# Designing a minibinder against a GAF domain-containing protein

The target is a GAF domain-containing protein, and the sequence shown may cover just one domain. Its binding site consists mostly of loops and strands, mixing hydrophobic patches with charged side chains.

Target sequence: MSKNKYEEVLMKIEKTLKEEKNAWKKLERVCELLREIPHYQWVGFYLVRGEELVLGPFSGEPTEHVRIPFGLGVCGRAAKEKRILVVQDVSKESNYLACSPKVKSEIVLPVFKEGEIIGELDIDSHYLSPFSDEDVSFLEVVAREVSDILYSIWRELHGWGKTSNL

Starting 75-residue minibinder: PSGPYISPEFIPEPDGNESPGERAALIRLRRAALRASIRHIRRELRRPEDFSPRTVRMLRALLRDRRRELAALRR

Modelled complex:
């Protein structure tokens, strides 16, 4: 992967973060832009609610995996362990539930706010071993840049206004 | 979690290289996977307030597609 491609995508992400006003649409556009990287075939955010992940903004094929318990699959393990997981070959995972047989690898980056996990950036690839150190470094920058936006969606999901009278 | 089920996409579509028995087995597996997927999606849609409106619309579209696929396997 050309270094210029990561830089180009990051510039487009930073532009959309400034121009788009809706938090959900910002993250949908971020997912679309990330898919300009050839080995990123599905890109989405999950939001933490209790001990499960709920599907947020994404780009790619529809998925039935809209609710993932902590510990289940790569996403659930990353949430439970609170660390980046890079799975270069999902066929070697014992607890893997892919949304598509085309998926061969996955990277998941937890997103934190004030020390608490609030969600994850999840990327599926159709290639084996596609995630380099450059991918990890690039995606860590993206995850940091979107953390406040993801937090705003996280707060809406938790319905702080719906629990009035507390 | 909903117990593991094999998504319909994981069941190979018949391509003419299989025996009649193998073809029948693939159809049975695909039908079972479609039924499991429909049950799962219906379970999630019991609490649509747990998801964004976009996610609910996606699940409803998937449910329609799964039902059409299942109906197409009947003769």
């Amino acid at each position: 992967m050309s270094k210029n491609k990561y830089e180009e995508v990051l510039m487009k992400i930073e532009k959309t973060l400034k121009e788009e006003k809706n938090a959900w649409k910002k993250l949908e556009r971020v997912c679309e832009l990330l898919r300009e990287i050839p080995h990123y075939q599905w890109v989405g955010f999950y939001l933490v609610r209790g001990e499960e992940l709920v599907l947020g903004p994404f780009s790619g094929e529809p998925t039935e995996h809209v609710r993932i318990p902590f510990g289940l699959g790569v996403c659930g393990r990353a949430a439970k362990e609170k660390r980046i997981l890079v799975v270069q070959d999902v066929s070697k995972e014992s607890n893997y539930l892919a949304c598509s047989p085309k998926v061969k690898s996955e990277i998941v980056l937890p997103v934190f706010k004030e020390g608490e996990i609030i969600g994850e950036l999840d990327i599926d690839s159709h290639y084996l071993s596609p995630f380099s150190d450059e991918d990890v470094s690039f995606l860590e920058v993206v995850a940091r840049e979107v953390s406040d936006i993801l937090y705003s969606i996280w707060r809406e999901l938790h319905g702080w206004g719906k629990t009035s009278n507390l | 979690p909903s117990g593991p089920y094999i998504s319909p996409e994981f069941i190979p579509e018949p391509d003419g290289n299989e025996s009649p028995g193998e073809r029948a087995a693939l159809i049975r597996l695909r039908r079972a996977a479609l039924r499991a997927s429909i049950r799962h999606i219906r379970r999630e849609l019991r609490r649509p307030e747990d998801f964004s409106p976009r996610t609910v619309r996606m699940l409803r579209a998937l449910l329609r597609d799964r039902r059409r696929e299942l109906a197409a396997l009947r003769r």

All structures and binding outcomes here are computed predictions, with no measurements behind them.

The binder has a long N-terminal loop and two helices joined by a short loop. Each trial mutates the best design so far. Target residues are labelled as such; all others are the binder's.

## Trial 1

Serine in place of Pro1, leucine in place of Phe10 and glycine in place of Ser37 are predicted to weaken binding greatly. No reliable pose emerges. Phe10 originally rests on target Ala98, Ser100 and Pro101, and Ser37 hydrogen-bonds to target Glu64. Glycine lacks that hydroxyl and may also loosen the first helix.

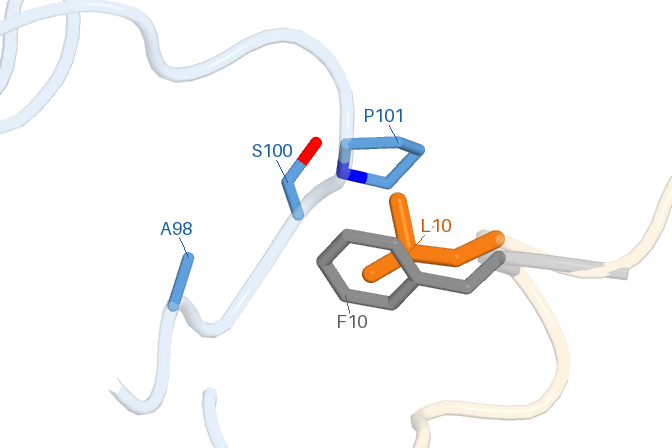
Leucine (orange) in place of Phe10 (gray), overlaid on the earlier pose beside target Ala98, Ser100 and Pro101 (blue). Each close-up shows one of several predicted models, with close polar atoms joined by dashes; the text follows the consensus of the predictions, so the two can differ.

## Trial 2

With threonine in place of both Glu9 and Arg66, the design badly underperforms in silico. Its placement becomes uncertain. Glu9 originally touches target Pro101, while Arg66 makes a salt bridge to target Glu64 that neutral threonine cannot reproduce.

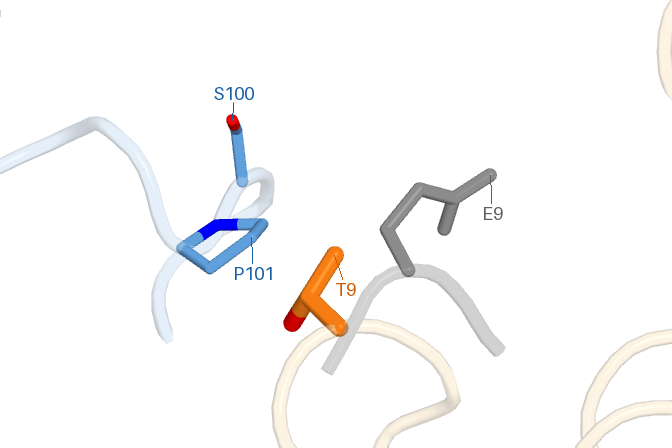
Threonine in place of Glu9, overlaid on the earlier pose near target Ser100 and Pro101.

## Trial 3

Leucine in place of Pro1 and aspartate in place of Glu44 are predicted to be very harmful. The complex cannot be modelled confidently. Pro1 has no stable partner beforehand, whereas Glu44 meets target Val66 and Arg67; aspartate keeps the charge but may lack the reach.

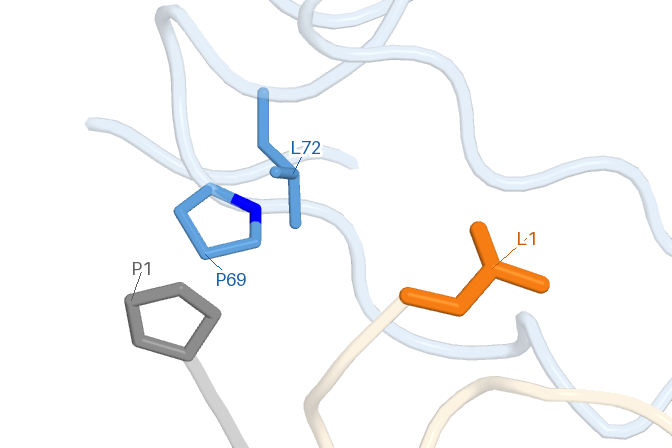
Leucine in place of Pro1, overlaid on the earlier pose near target Pro69 and Leu72.

## Trial 4

With valine in place of Thr55, phenylalanine in place of Leu59 and glutamate in place of Arg66, the modelled interface deteriorates sharply. No dependable pose remains. Phenylalanine could crowd target Val66, where Thr55 and Leu59 sit, and glutamate could repel target Glu64.

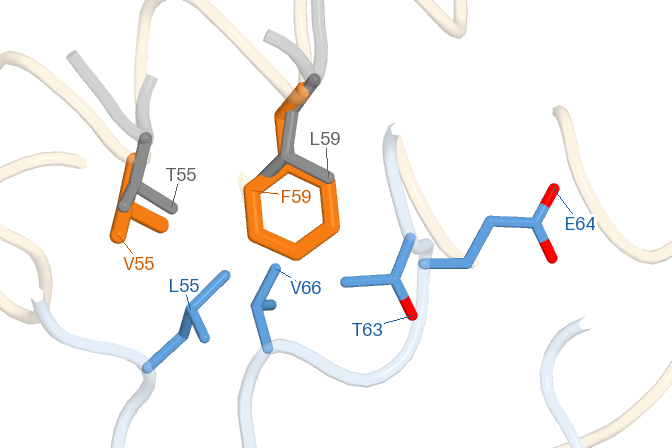
Phenylalanine in place of Leu59 and valine in place of Thr55, overlaid on the earlier pose near target Leu55 and Val66.

## Trial 5

Proline in place of Ile6 and methionine in place of Phe10 are predicted to strengthen binding, and both are carried forward. Pro6 gains a contact with target Leu97, while Met10 retains phenylalanine's partners. Pro1 now lies against target Trp42, Tyr46 and Thr63, although Tyr5 loses its hydrogen bond to target Glu64. Proline may stiffen the loop into a fitting shape.

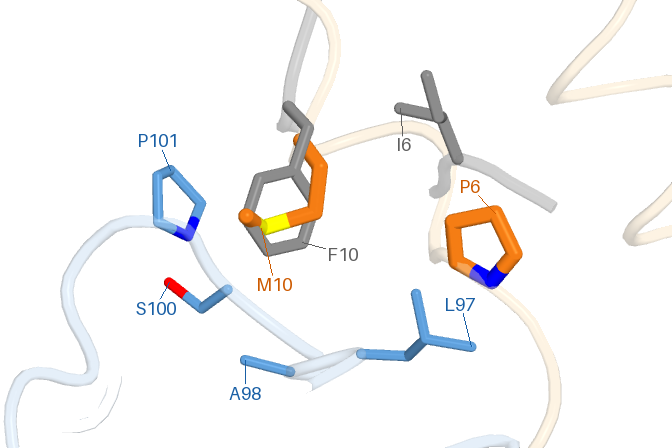
Proline in place of Ile6 and methionine in place of Phe10, with target Leu97, Ala98, Ser100 and Pro101.

## Trial 6

The variant with threonine in place of Tyr5 and tyrosine in place of Glu44 underperforms in silico. Tyr44 still touches target Val66 and Arg67 but lacks the charge for a salt bridge. Position 5 loses its backbone hydrogen bond to target His65, and Pro1 loses its packing.

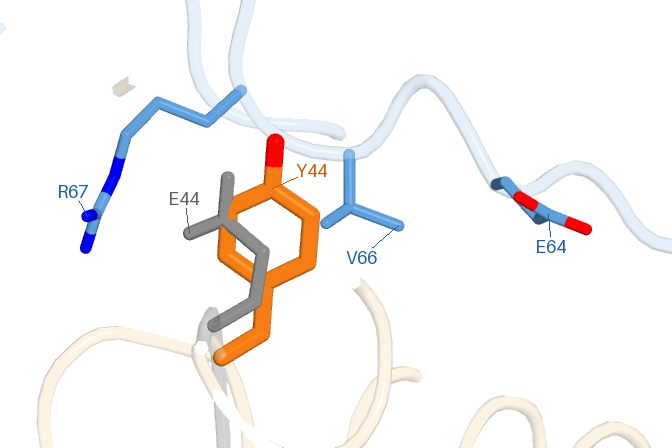
Tyrosine in place of Glu44, with target Glu64, Val66 and Arg67.

## Trial 7

Threonine in place of Asp15, glutamate in place of Ala32 and arginine in place of Glu69 leave predicted binding about the same and are not kept. None of these positions engages the target before or after, though Pro6 loses contact with target Leu97.

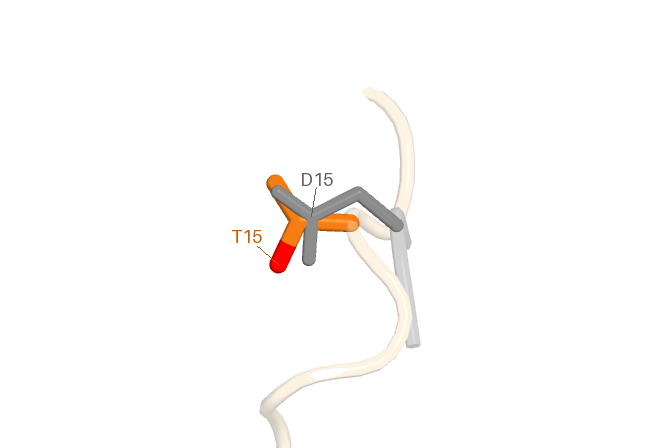
Threonine in place of Asp15, with no target residue nearby.

## Trial 8

Phenylalanine in place of Gly3 and threonine in place of Met58 are predicted to weaken binding. Gly3's backbone hydrogen bonds to target His65 and Leu97 give way to packing on that histidine, perhaps because the loop needs glycine's flexibility. In the second helix, the shorter Thr58 keeps target Pro62 but loses target Phe58.

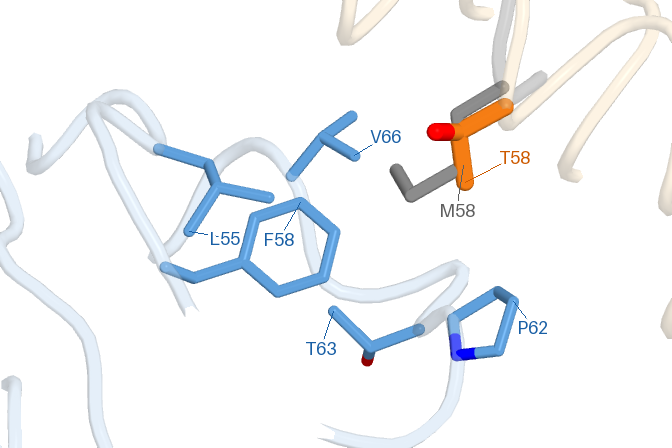
Threonine in place of Met58, with target Phe58, Pro62 and Thr63.

## Trial 9

With aspartate in place of Ser2 and tyrosine in place of Glu9, the modelled interface deteriorates. Ser2 hydrogen-bonds to the backbone of target Val74 and touches target Tyr96; aspartate does neither, and Pro1's packing goes too. Tyr9 leans on target Pro101, apparently without compensating.

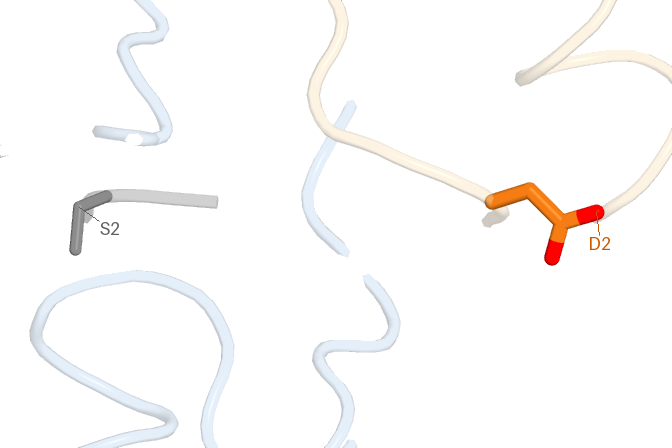
Aspartate in place of Ser2, with the old binder overlaid on the new pose and no target residue nearby.

## Trial 10

Tyrosine in place of both Ser2 and Arg66, with leucine in place of Ser7, is predicted to be severely harmful. The binder has no convincing placement. Plausible costs are the serines' hydrogen bonds to the backbone of target Val74 and Cys99, and the salt bridge to target Glu64.

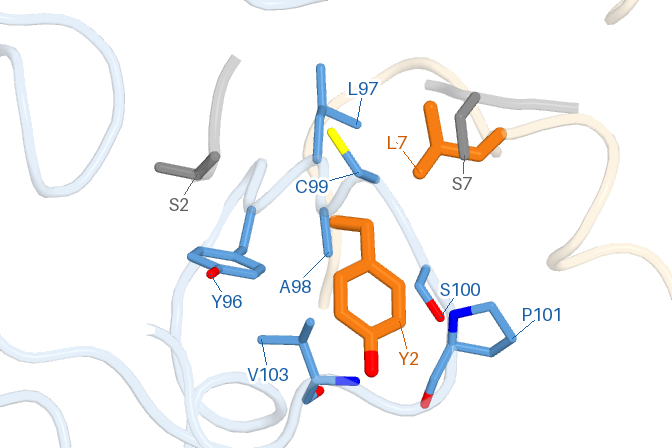
Tyrosine in place of Ser2 and leucine in place of Ser7, overlaid on the earlier pose near target Tyr96 and Cys99.

## Trial 11

Threonine in place of Asp15, alanine in place of Pro20 and arginine in place of Glu69 are predicted to be harmless but no better, and are dropped. Neither old nor new residues hold onto the target. Elsewhere, Met58 picks up target Thr63.

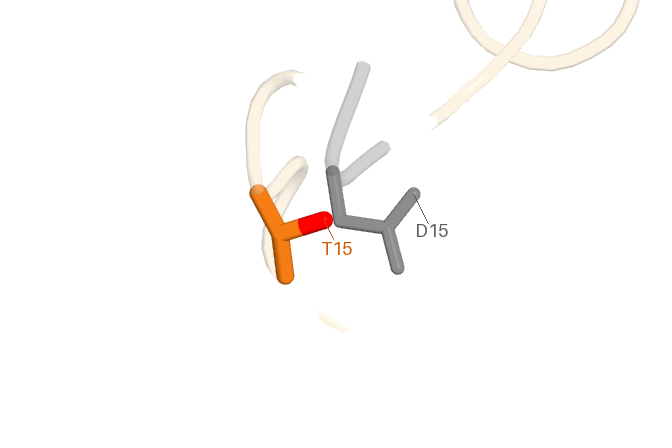
Threonine in place of Asp15, with no target residue in range.

## Trial 12

With alanine in place of Gly21, asparagine in place of His40 and valine in place of Thr55, the variant outperforms in silico and becomes the best design so far. Valine swaps a hydroxyl for a methyl, keeping target Val66 and adding target Leu55, both hydrophobic. Asn40 gives up histidine's contacts with target Glu64. Ala21 has no target partner but may steady the first helix. Their separate contributions are unresolved.

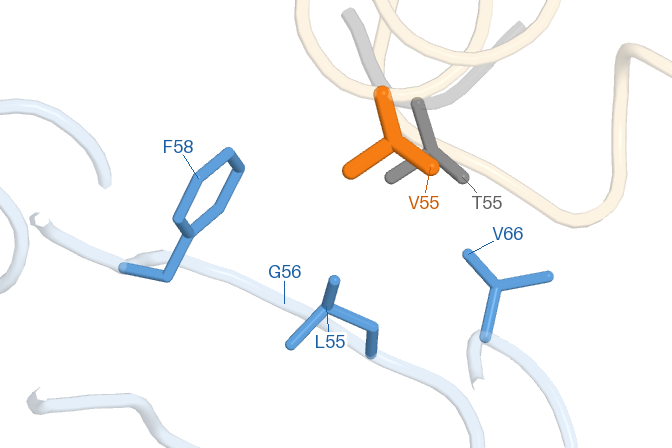
Valine in place of Thr55, with target Leu55, Phe58 and Val66.

## Trial 13

Serine in place of Pro1, valine in place of Asp50 and tryptophan in place of Phe51 are predicted to weaken binding drastically. Ser1 loses proline's contacts, including the aromatic target residues Trp42 and Tyr46. In the short loop, uncharged Val50 forfeits salt bridges to target Arg49 and Arg67. Trp51 preserves packing on target Val54 and Val66 and adds target Arg67.

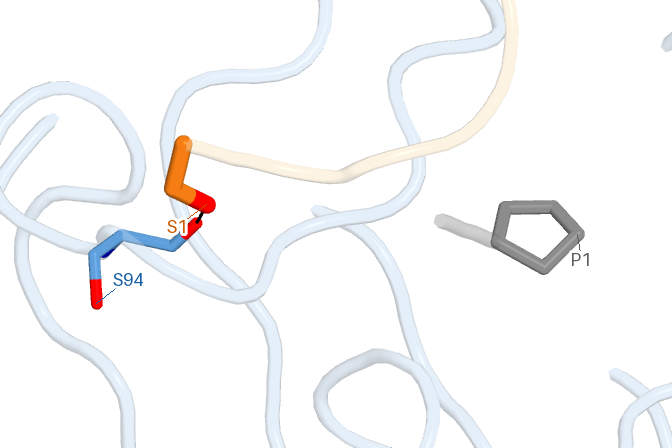
Serine in place of Pro1 near target Ser94, with the old binder overlaid on the new pose.

## Trial 14

Restoring phenylalanine in place of Met10, histidine in place of Asn40 and threonine in place of Val55 is predicted to be harmful. His40 regains target Glu64, but Thr55 loses target Leu55 and Phe10 reaches only target Pro101. Pro1 and Gly3 also lose hydrogen bonds to target His65. These losses seem to outweigh histidine's return.

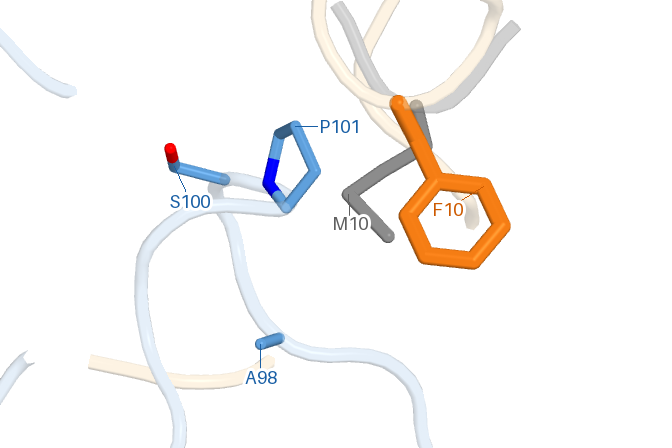
Phenylalanine in place of Met10, with target Ala98, Ser100 and Pro101.

## Trial 15

A design with leucine in place of Pro8, glutamate in place of Asp50 and isoleucine in place of Arg54 underperforms in silico. Glu50 preserves the salt bridges, and position 8 has little contact to lose. Ile54 touches target Trp24 but sacrifices arginine's salt bridge to target Glu28 and its contacts with target Phe58, a likely cost.

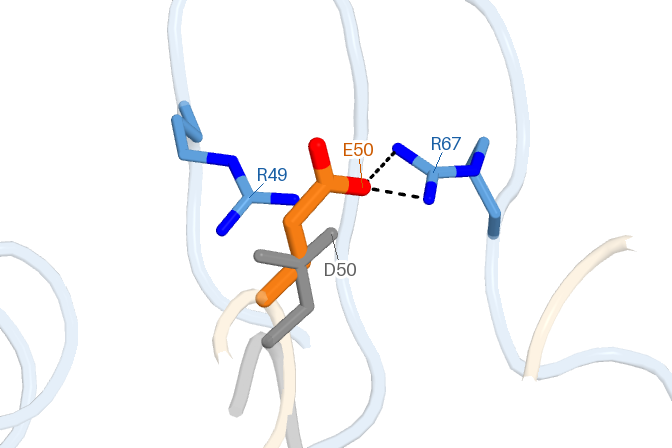
Glutamate in place of Asp50, with target Arg49 and Arg67.

## Trial 16

Asparagine in place of Glu44, alanine in place of Val55 and histidine in place of Leu62 make the modelled interface deteriorate. Asn44 reduces the salt bridge with target Arg67 to a hydrogen bond. Small Ala55 loses target Leu55 and only grazes target Val66. His62 adds a hydrogen bond to target Glu64, seemingly too little in return.

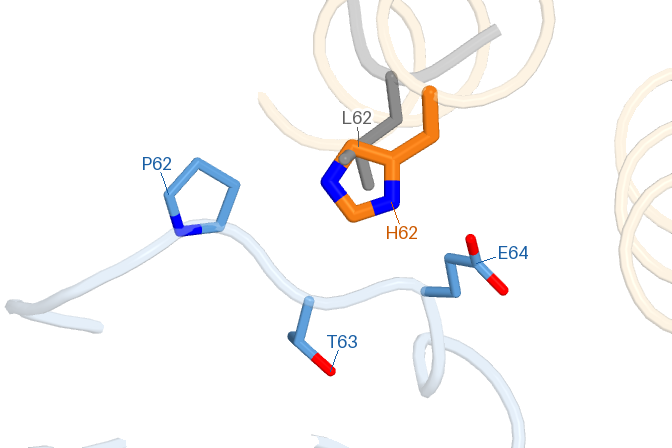
Histidine in place of Leu62, with target Pro62, Thr63 and Glu64.

## Trial 17

Phenylalanine in place of Glu9 and methionine in place of Phe51 are predicted to be harmful. Position 9 stays peripheral. Met51 trades target Val54 for target Arg67, and Arg54 shifts from target Phe58 toward target Trp24. An aromatic ring may seat the short loop better.

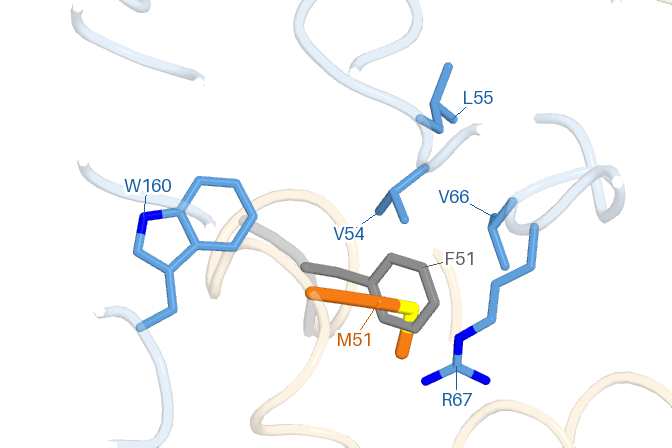
Methionine in place of Phe51, with target Val54, Val66 and Arg67.

## Trial 18

With leucine in place of Ser2 and tyrosine in place of Leu62, binding is predicted to weaken. Tyr62 keeps leucine's partners. Leu2 loses the hydrogen bond to target Val74 and merely brushes target Leu97. Gly3, Pro4 and Tyr5 also shed contacts, suggesting that serine helps position this stretch.

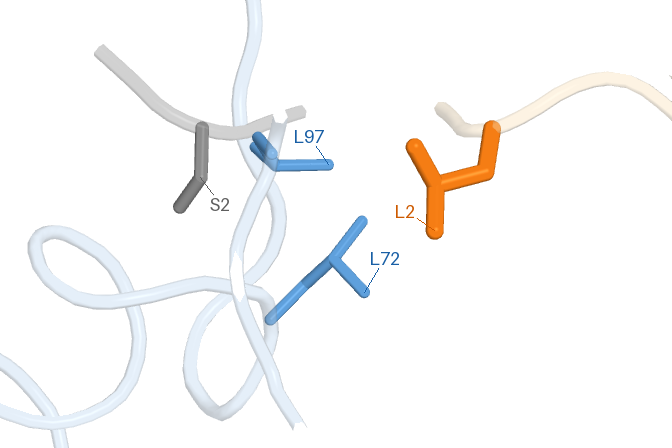
Leucine in place of Ser2 near target Leu72 and Leu97, with the old binder overlaid on the new pose.

## The final design and what the target wants

The best design overall comes from trial 12 and far outperforms the start in silico. It carries Pro6, Met10, Ala21, Asn40 and Val55.

Final sequence: PSGPYPSPEMIPEPDGNESPAERAALIRLRRAALRASIRNIRRELRRPEDFSPRVVRMLRALLRDRRRELAALRR

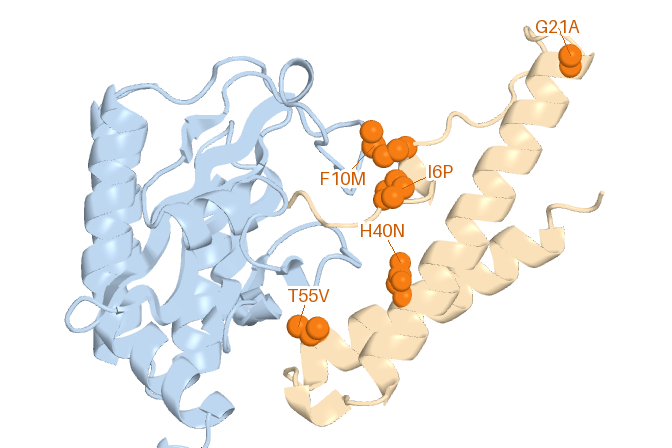
The final complex, with the target pale blue, the binder pale orange and mutated side chains as orange spheres.

Because mutations come in groups, preferences at single positions are inferences. In the N-terminal loop, the predictions favor proline at 1 and 6 for packing, small hydrogen-bonding serines at 2 and 7, glycine at 3, and methionine at 10 against target Ala98, Ser100 and Pro101.

Further along, they favor aromatic Phe51 and hydrophobic Val55, Met58, Leu59 and Leu62 over the surface around target Val54, Leu55, Phe58, Pro62 and Val66. Complementary charges border this patch: Glu44 and Asp50 for the target's Arg49 and Arg67, Arg54 for target Glu28, and Arg66 for target Glu64.

The models argue against removing those charges, adding bulk at 2 or 3, or shortening the side chains at 44, 55 or 58.